# Fitting a minibinder to a serine recombinase

How can a small helical protein cover a greasy surface while satisfying the charges around it? This site on a PinQ/PinR-type serine recombinase from Enterobacteriaceae sets leucine, isoleucine and phenylalanine near arginine and acidic residues. Nonpolar groups benefit from burial, whereas charged groups need water or a partner.

Target sequence: MSRVFAYCRVSTLEQTTENQRREIEAAGFAIRSQRLIEEHISGSVAASERPGFIRLLDRMENGDVLIVTKLDRLGRALLQIVGGDKLIIPFC

Starting 63-residue binder: PFSEKEIEYLLKTEDPEIAKMGFDEFLKQGAAKYAMIILVNFMDAGDAETVTKILEILAKHMQ

Predicted structure:
Amino acid sequence: MSRVFAYCRVSTLEQTTENQRREIEAAGFAIRSQRLIEEHISGSVAASERPGFIRLLDRMENGDVLIVTKLDRLGRALLQIVGGDKLIIPFC
Amino acid sequence: PFSEKEIEYLLKTEDPEIAKMGFDEFLKQGAAKYAMIILVNFMDAGDAETVTKILEILAKHMQ
């Protein structure tokens, strides 16, 4: 079984962590709290400059799964999104 | 393989065509972490068209 990691970028105006965990689990993915990363940072900050995201990626190995939450407009464009606005990304 | 300067450029590019090329090459080289950085940049920019094309590239690598 592959490990499941989730990344949630949160603005200061949103409360998403508990809801995001429930949606991920409702979609059939068991996720440990240590693998759900919430980062309070502006969306204008490049992903390469986000310390939480970089540390998460450094922990992941081939075969692990990354779930990215809070996909504003993108969630409606992807038919493979599980749990509403979630994007499921297998690490190759 | 890309030089450090080329990697920095690819990780911060806003050009969809360069991003797609970089994403594809990073996956070919096993640099999944760099590829995911590119994807998240365009997801956060709200560029659904580019994200869709990047995900098509990812799907080819998963075959």

All structures and effects on binding here are computed rather than measured. Each variant is made from, and compared with, the best design so far, called the parent.

## 1. V40E and N41S

In binder helix 3, Val40 rests against target Ala47 and Phe53, and Asn41 hydrogen-bonds to the Ala47 backbone. Swapping in V40E and N41S is predicted to leave a weaker binder. No reliable pose emerges. Burying a charge may be costly, and serine may be too short to keep the hydrogen bond.

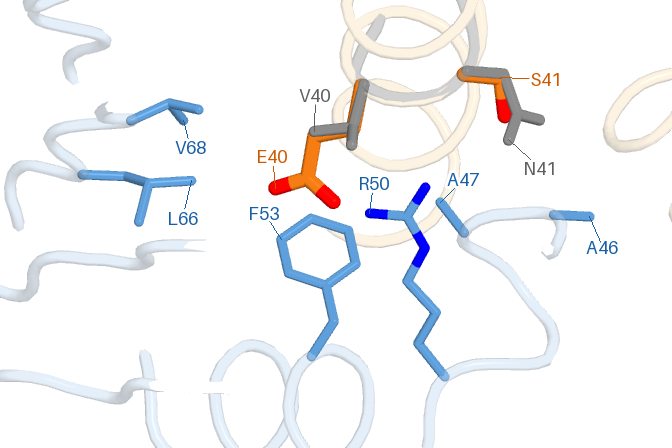
V40E and N41S on the parent's pose near target Ala47 and Phe53, with old side chains gray, new ones orange and target residues blue. Each close-up shows one of several predicted models, with close polar atoms joined by dashes; only those that persist from model to model count as bonds in the text.

## 2. Q29E and T52I

Binder Gln29, in helix 2, has no steady target contact, and Thr52, in helix 4, grazes target Leu78. Predicted affinity goes up, and this variant becomes the parent. Ile52 packs against target Ala77 and Ile81, while Glu29 finds no lasting partner. Added nonpolar burial is a plausible reason, although neither mutation is tested alone.

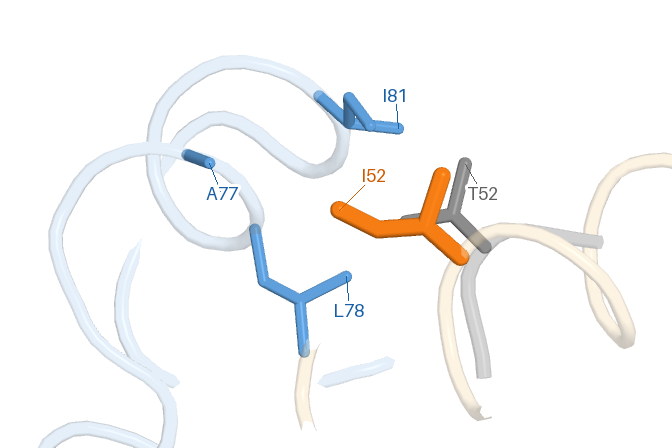
T52I beside target Ala77, Leu78 and Ile81.

## 3. L11Y and M36V

Binder Leu11, in helix 1, brushes target Ser48, and Met36, in helix 3, lies against target Leu57, Ile89 and Phe91. The variant is modelled as a far weaker binder than the parent. Its placement is uncertain, but short, branched valine may fail to span the patch that methionine covers.

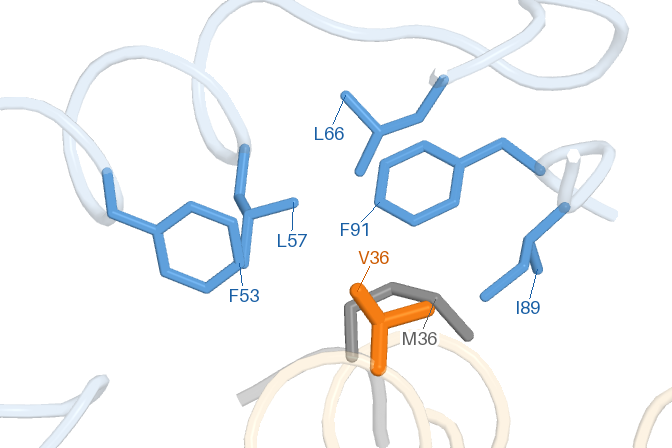
M36V among target Leu57, Ile89 and Phe91.

## 4. G22A and I54M

Neither Gly22 in binder helix 2 nor Ile54 in binder helix 4 touches the target steadily. Relative to the parent, G22A and I54M make the predicted interaction much stronger, and both are carried forward. The new residues also lack steady contacts, so direct contact does not explain the gain. Alanine favors helices more than glycine does and might steady the fold.

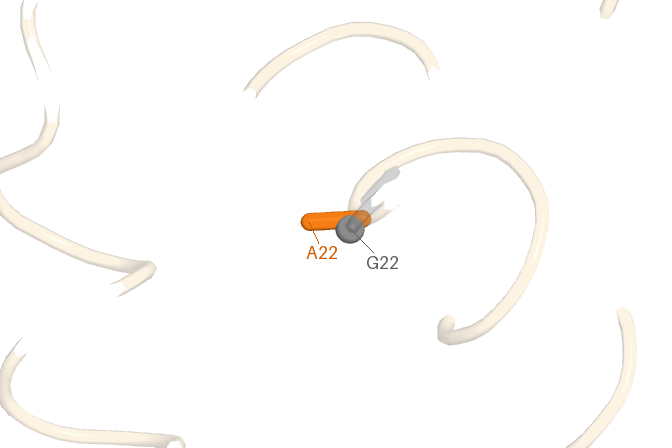
G22A, with no target residue close enough to draw.

## 5. L55E and L58M

In binder helix 4, Leu55 meets target Leu87, and Leu58 skims target Ile89, Pro90 and Cys92. Under these mutations, computed binding is worse. Glu55 has no steady contact, Met58 leans on Ile89, and the pose shifts. Binder Lys33 trades its salt bridge to target Asp58 for backbone hydrogen bonds. Glutamate probably suits this nonpolar patch poorly.

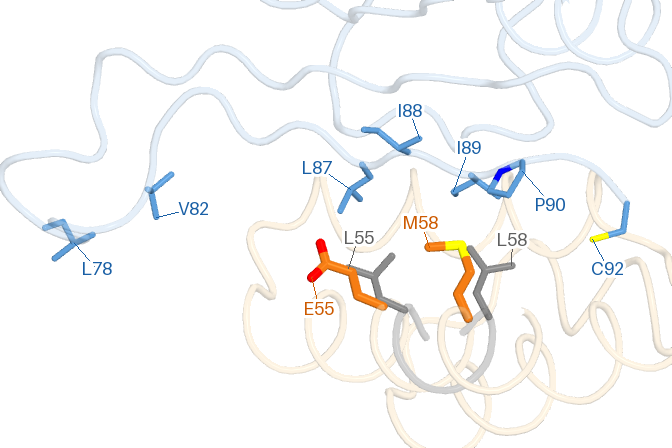
L55E and L58M near target Leu87, Ile89 and Pro90.

## 6. A32M and A48E

Ala32 in binder helix 3 sits against target Phe91 and Cys92, and Ala48 in helix 4 against target Leu74. The predicted verdict is strongly destabilizing for binding. Met32 still meets Phe91 and Glu48 meets Leu74, but binder Met36 loses target Leu57 and binder Leu39 loses target Ile89. The added bulk may disturb neighboring packing.

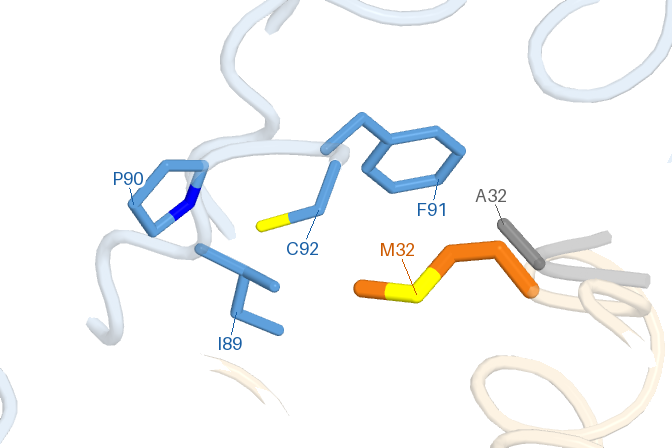
A32M beside target Phe91 and Cys92.

## 7. K12Y and A32Y

Binder Lys12, in helix 1, forms a salt bridge with target Glu49, while Ala32 adjoins target Phe91 and Cys92. Swapping in both tyrosines is expected to leave a much weaker binder. No dependable pose results. The lost charge pair, crowding at position 32, or both could be responsible.

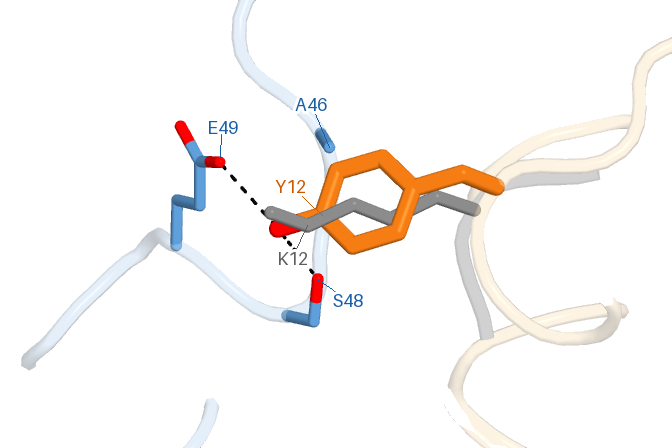
K12Y near target Ala46, Ser48 and Glu49.

## 8. K33V and I37T

In binder helix 3, Lys33 lies along target Leu57 and pairs with Asp58, and Ile37 contacts target Ala47, Ser48, Ile54 and Leu57. Predicted affinity falls sharply, and the new contacts are uncertain. Valine cannot form the salt bridge, and threonine probably offers too little nonpolar surface.

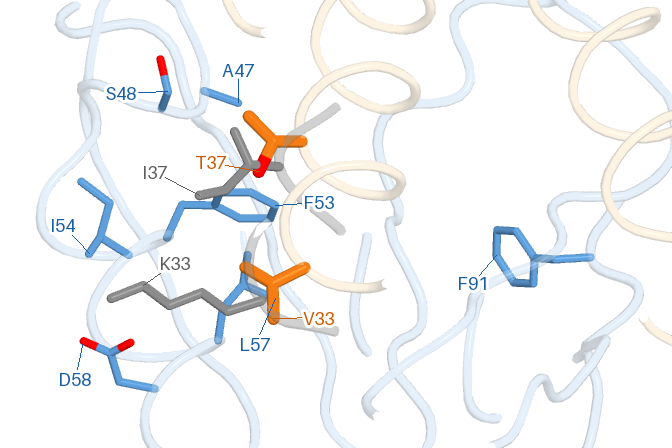
K33V and I37T near target Ala47, Ile54, Leu57 and Asp58.

## 9. M36H and A48L

The parent's Met36 reaches target Leu57, Leu66, Ile89 and Phe91, and its Ala48 touches target Leu74. This variant is predicted to bind far more weakly, with no trustworthy pose. Polar histidine, like valine earlier, may be a poor substitute for a long, flexible, nonpolar chain.

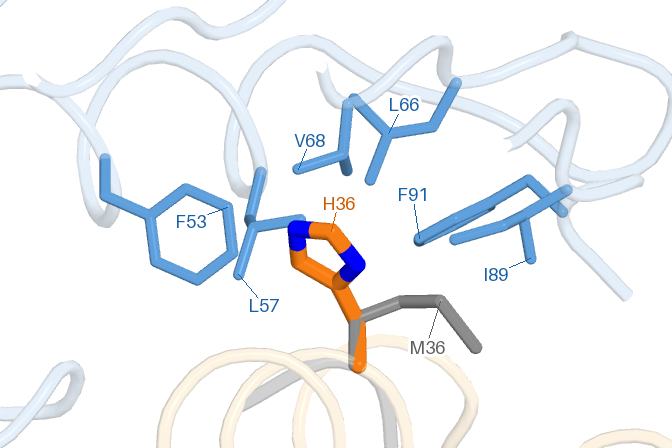
M36H on the parent's pose among target Leu57, Leu66, Ile89 and Phe91.

## 10. L11M and A32L

In the current parent, Leu11 rests on target Ser48, and Ala32 on target Phe91 and Cys92. L11M and A32L make the modelled interaction much weaker. The binder cannot be placed reliably, but the result again fits limited room at position 32.

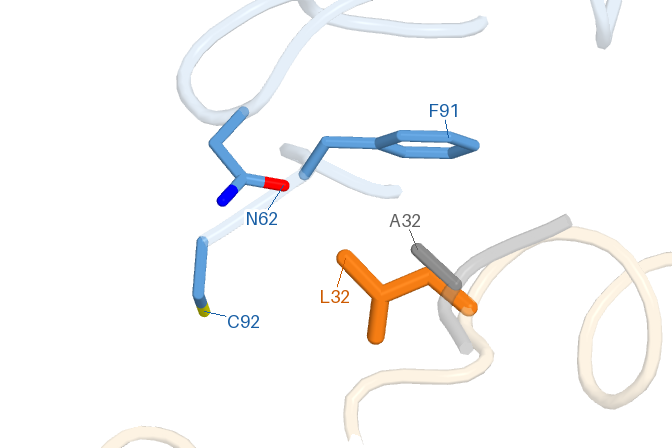
A32L near target Asn62, Phe91 and Cys92.

## 11. V40T and D44P

Binder Val40 covers target Ala47 and Phe53, while Asp44, a turn further along helix 3, forms salt bridges with target Arg9 and Arg50. Under V40T and D44P, predicted binding is far worse, and the pose is unresolved. Proline removes the charge and may distort the helix, while threonine brings a hydroxyl to a nonpolar spot.

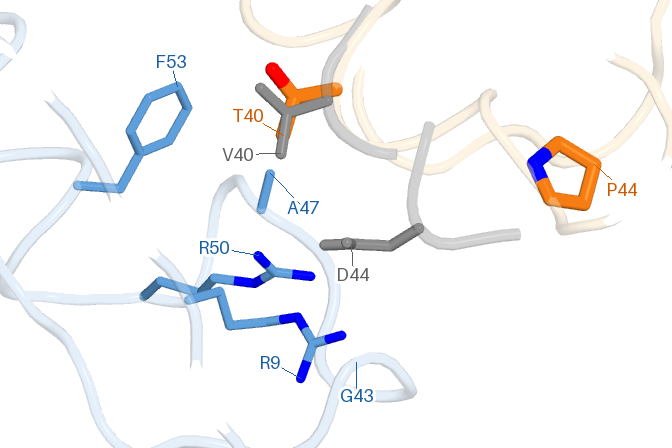
V40T and D44P on the parent's pose near target Arg9, Ala47, Arg50 and Phe53.

## 12. M43Y and V51T

Met43 in binder helix 3 nestles among target Val68, Leu71, Leu74 and Leu87, and Val51 in helix 4 meets target Leu74 and Leu78. The computed verdict is heavily destabilizing for binding. Tyr43 hydrogen-bonds to the backbone of target Asp85 but gives up Leu71 and Leu74, and Thr51 has no steady contact. The new bond apparently cannot repay the lost packing.

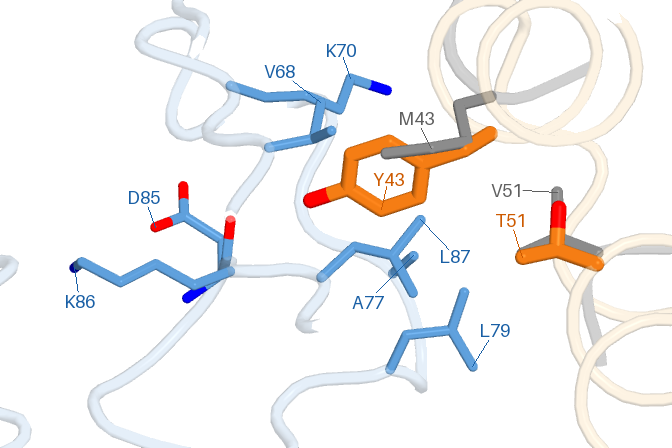
M43Y and V51T with target Val68, Asp85 and Leu87.

## 13. M43F and D44S

Binder Met43 occupies the target's aliphatic cluster, and neighboring Asp44 pairs with target Arg9 and Arg50. Swapping in M43F and D44S is predicted to leave a far weaker binder. No clear pose emerges. Serine cannot replace the negative charge, and a rigid ring may fit less readily than methionine.

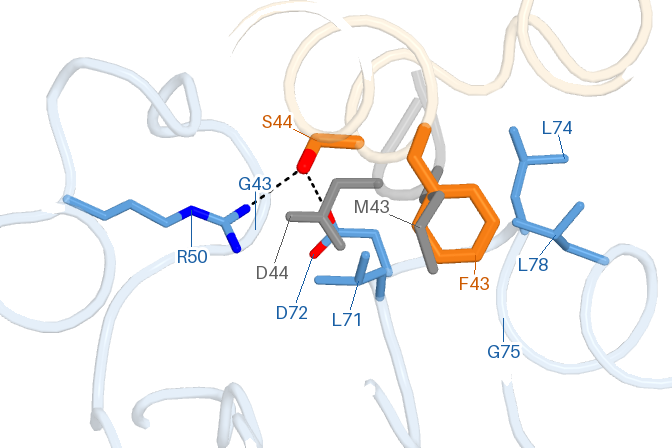
M43F and D44S near target Arg50, Leu71 and Leu74.

## 14. L11V and M43F

Binder Leu11 contacts target Ser48, and Met43 contacts target Val68 and the nearby leucines. Predicted affinity drops steeply, leaving the placement uncertain. Binder Asp44 is intact this time, which adds suspicion to phenylalanine, though shortening Leu11 may also matter.

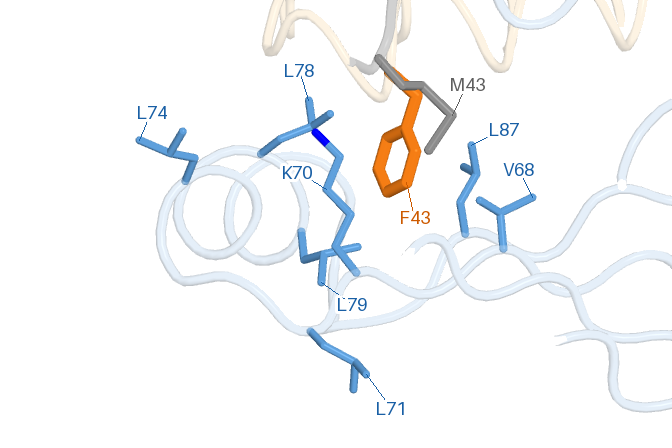
M43F among target Val68, Leu71, Leu74 and Leu87.

## 15. K12Y and F42W

Binder Lys12 pairs with target Glu49, and Phe42, in helix 3, only grazes target Leu74. The variant is computed to be a much weaker binder than the parent. Tyr12 hydrogen-bonds to target Ser48 and Glu49, Trp42 remains peripheral, and binder Leu11 and Ala48 lose their packing. Neutral hydrogen bonds may be an inadequate replacement for the salt bridge.

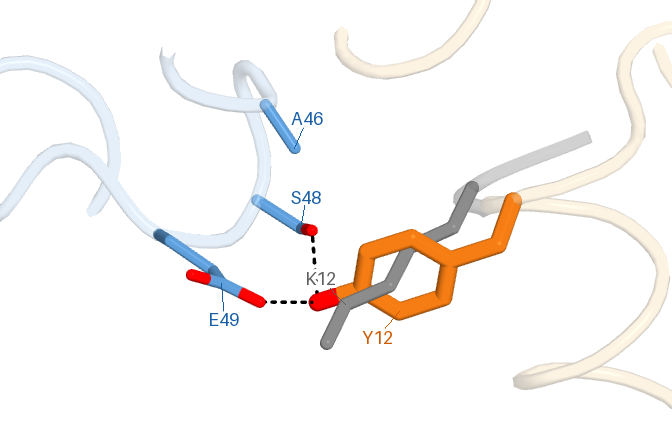
K12Y beside target Ala46, Ser48 and Glu49.

## 16. A32M and M43F

Binder Ala32 touches target Phe91 and Cys92, while Met43 fills the cluster around target Leu71. Relative to the parent, these mutations make the predicted interaction far weaker. The pose shifts, and Met32 loses steady contact. Phe43 keeps target Val68 but otherwise moves to Thr69, Lys70, Leu78 and Leu79. Helix 3 may be unable to seat the larger residues in its former position.

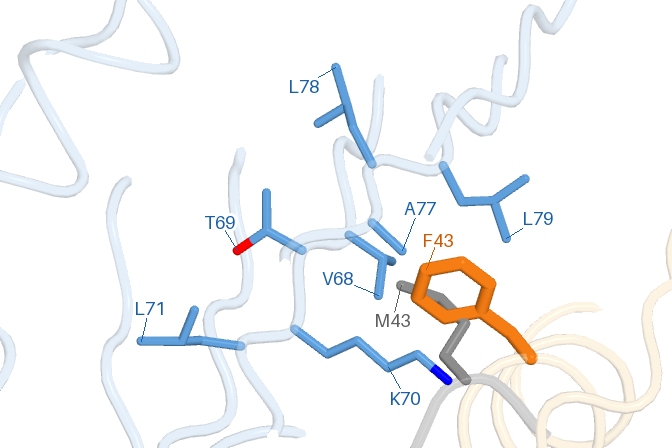
M43F near target Val68, Lys70, Leu78 and Leu79.

## 17. K33V and I52Y

Binder Lys33 pairs with target Asp58, and Ile52 lies against target Leu78 and Ile81 in this parent. Under K33V and I52Y, modelled binding is much worse. Without a reliable pose, the lost charge pair and tyrosine's bulk both remain possible causes.

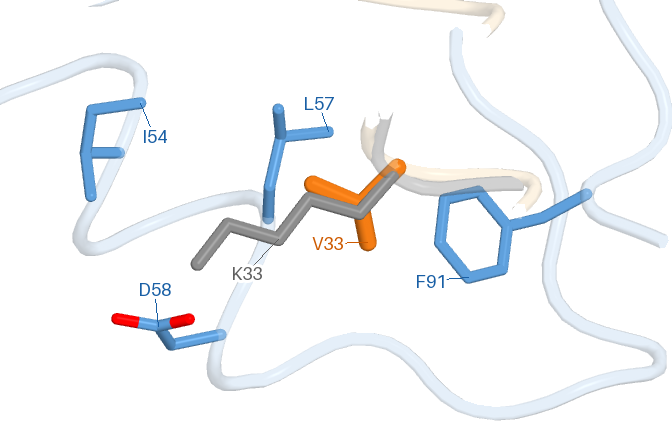
K33V on the parent's pose near target Leu57 and Asp58.

## 18. K33S and V51A

Binder Lys33 engages target Leu57 and Asp58, and Val51 covers target Leu74 and Leu78. The predicted verdict is strongly destabilizing for binding. The new contacts are uncertain, but the shorter side chains probably sacrifice both charge pairing and nonpolar burial.

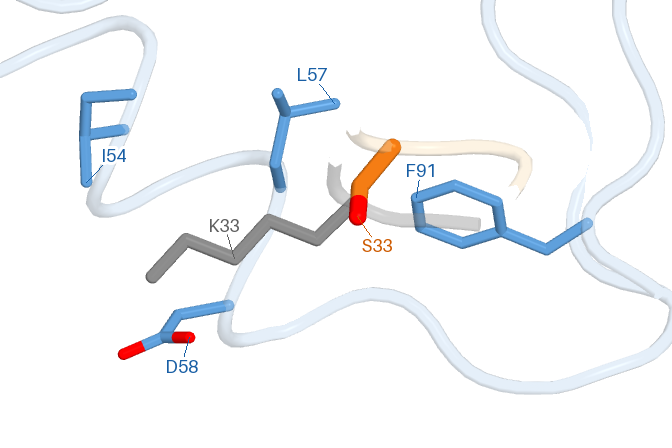
K33S near target Leu57 and Asp58.

## The resulting design and what the target wants

The best design is variant 4, which carries G22A, Q29E, T52I and I54M. Its interface is modelled with confidence, and it is predicted to bind far better than the start.

Final sequence: PFSEKEIEYLLKTEDPEIAKMAFDEFLKEGAAKYAMIILVNFMDAGDAETVIKMLEILAKHMQ

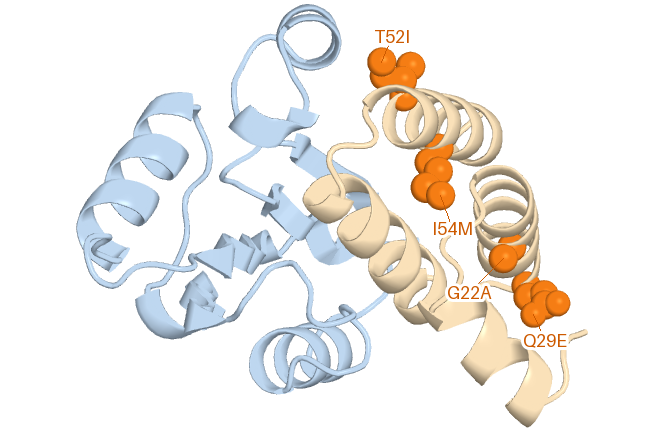
The final complex, with the target pale blue, the binder pale orange and side chains that differ from the start as orange spheres.

Because mutations come in pairs, preferences at single positions are inferences. The predictions favor a nonpolar face on binder helix 3, with small Ala32, flexible Met36 and Met43, and branched Ile37 and Val40. Helix 4 extends that face through Ala48, Val51, Ile52 and Leu55. Away from the interface, Ala22 and Met54 are favored together.

Around the nonpolar face, the predictions favor complementary charges: binder Lys12 for target Glu49, Lys33 for target Asp58, and Asp44 for target Arg9 and Arg50. They disfavor variants that remove those charges, enlarge binder position 32, put an aromatic ring at 43, or bring polar side chains into the nonpolar face.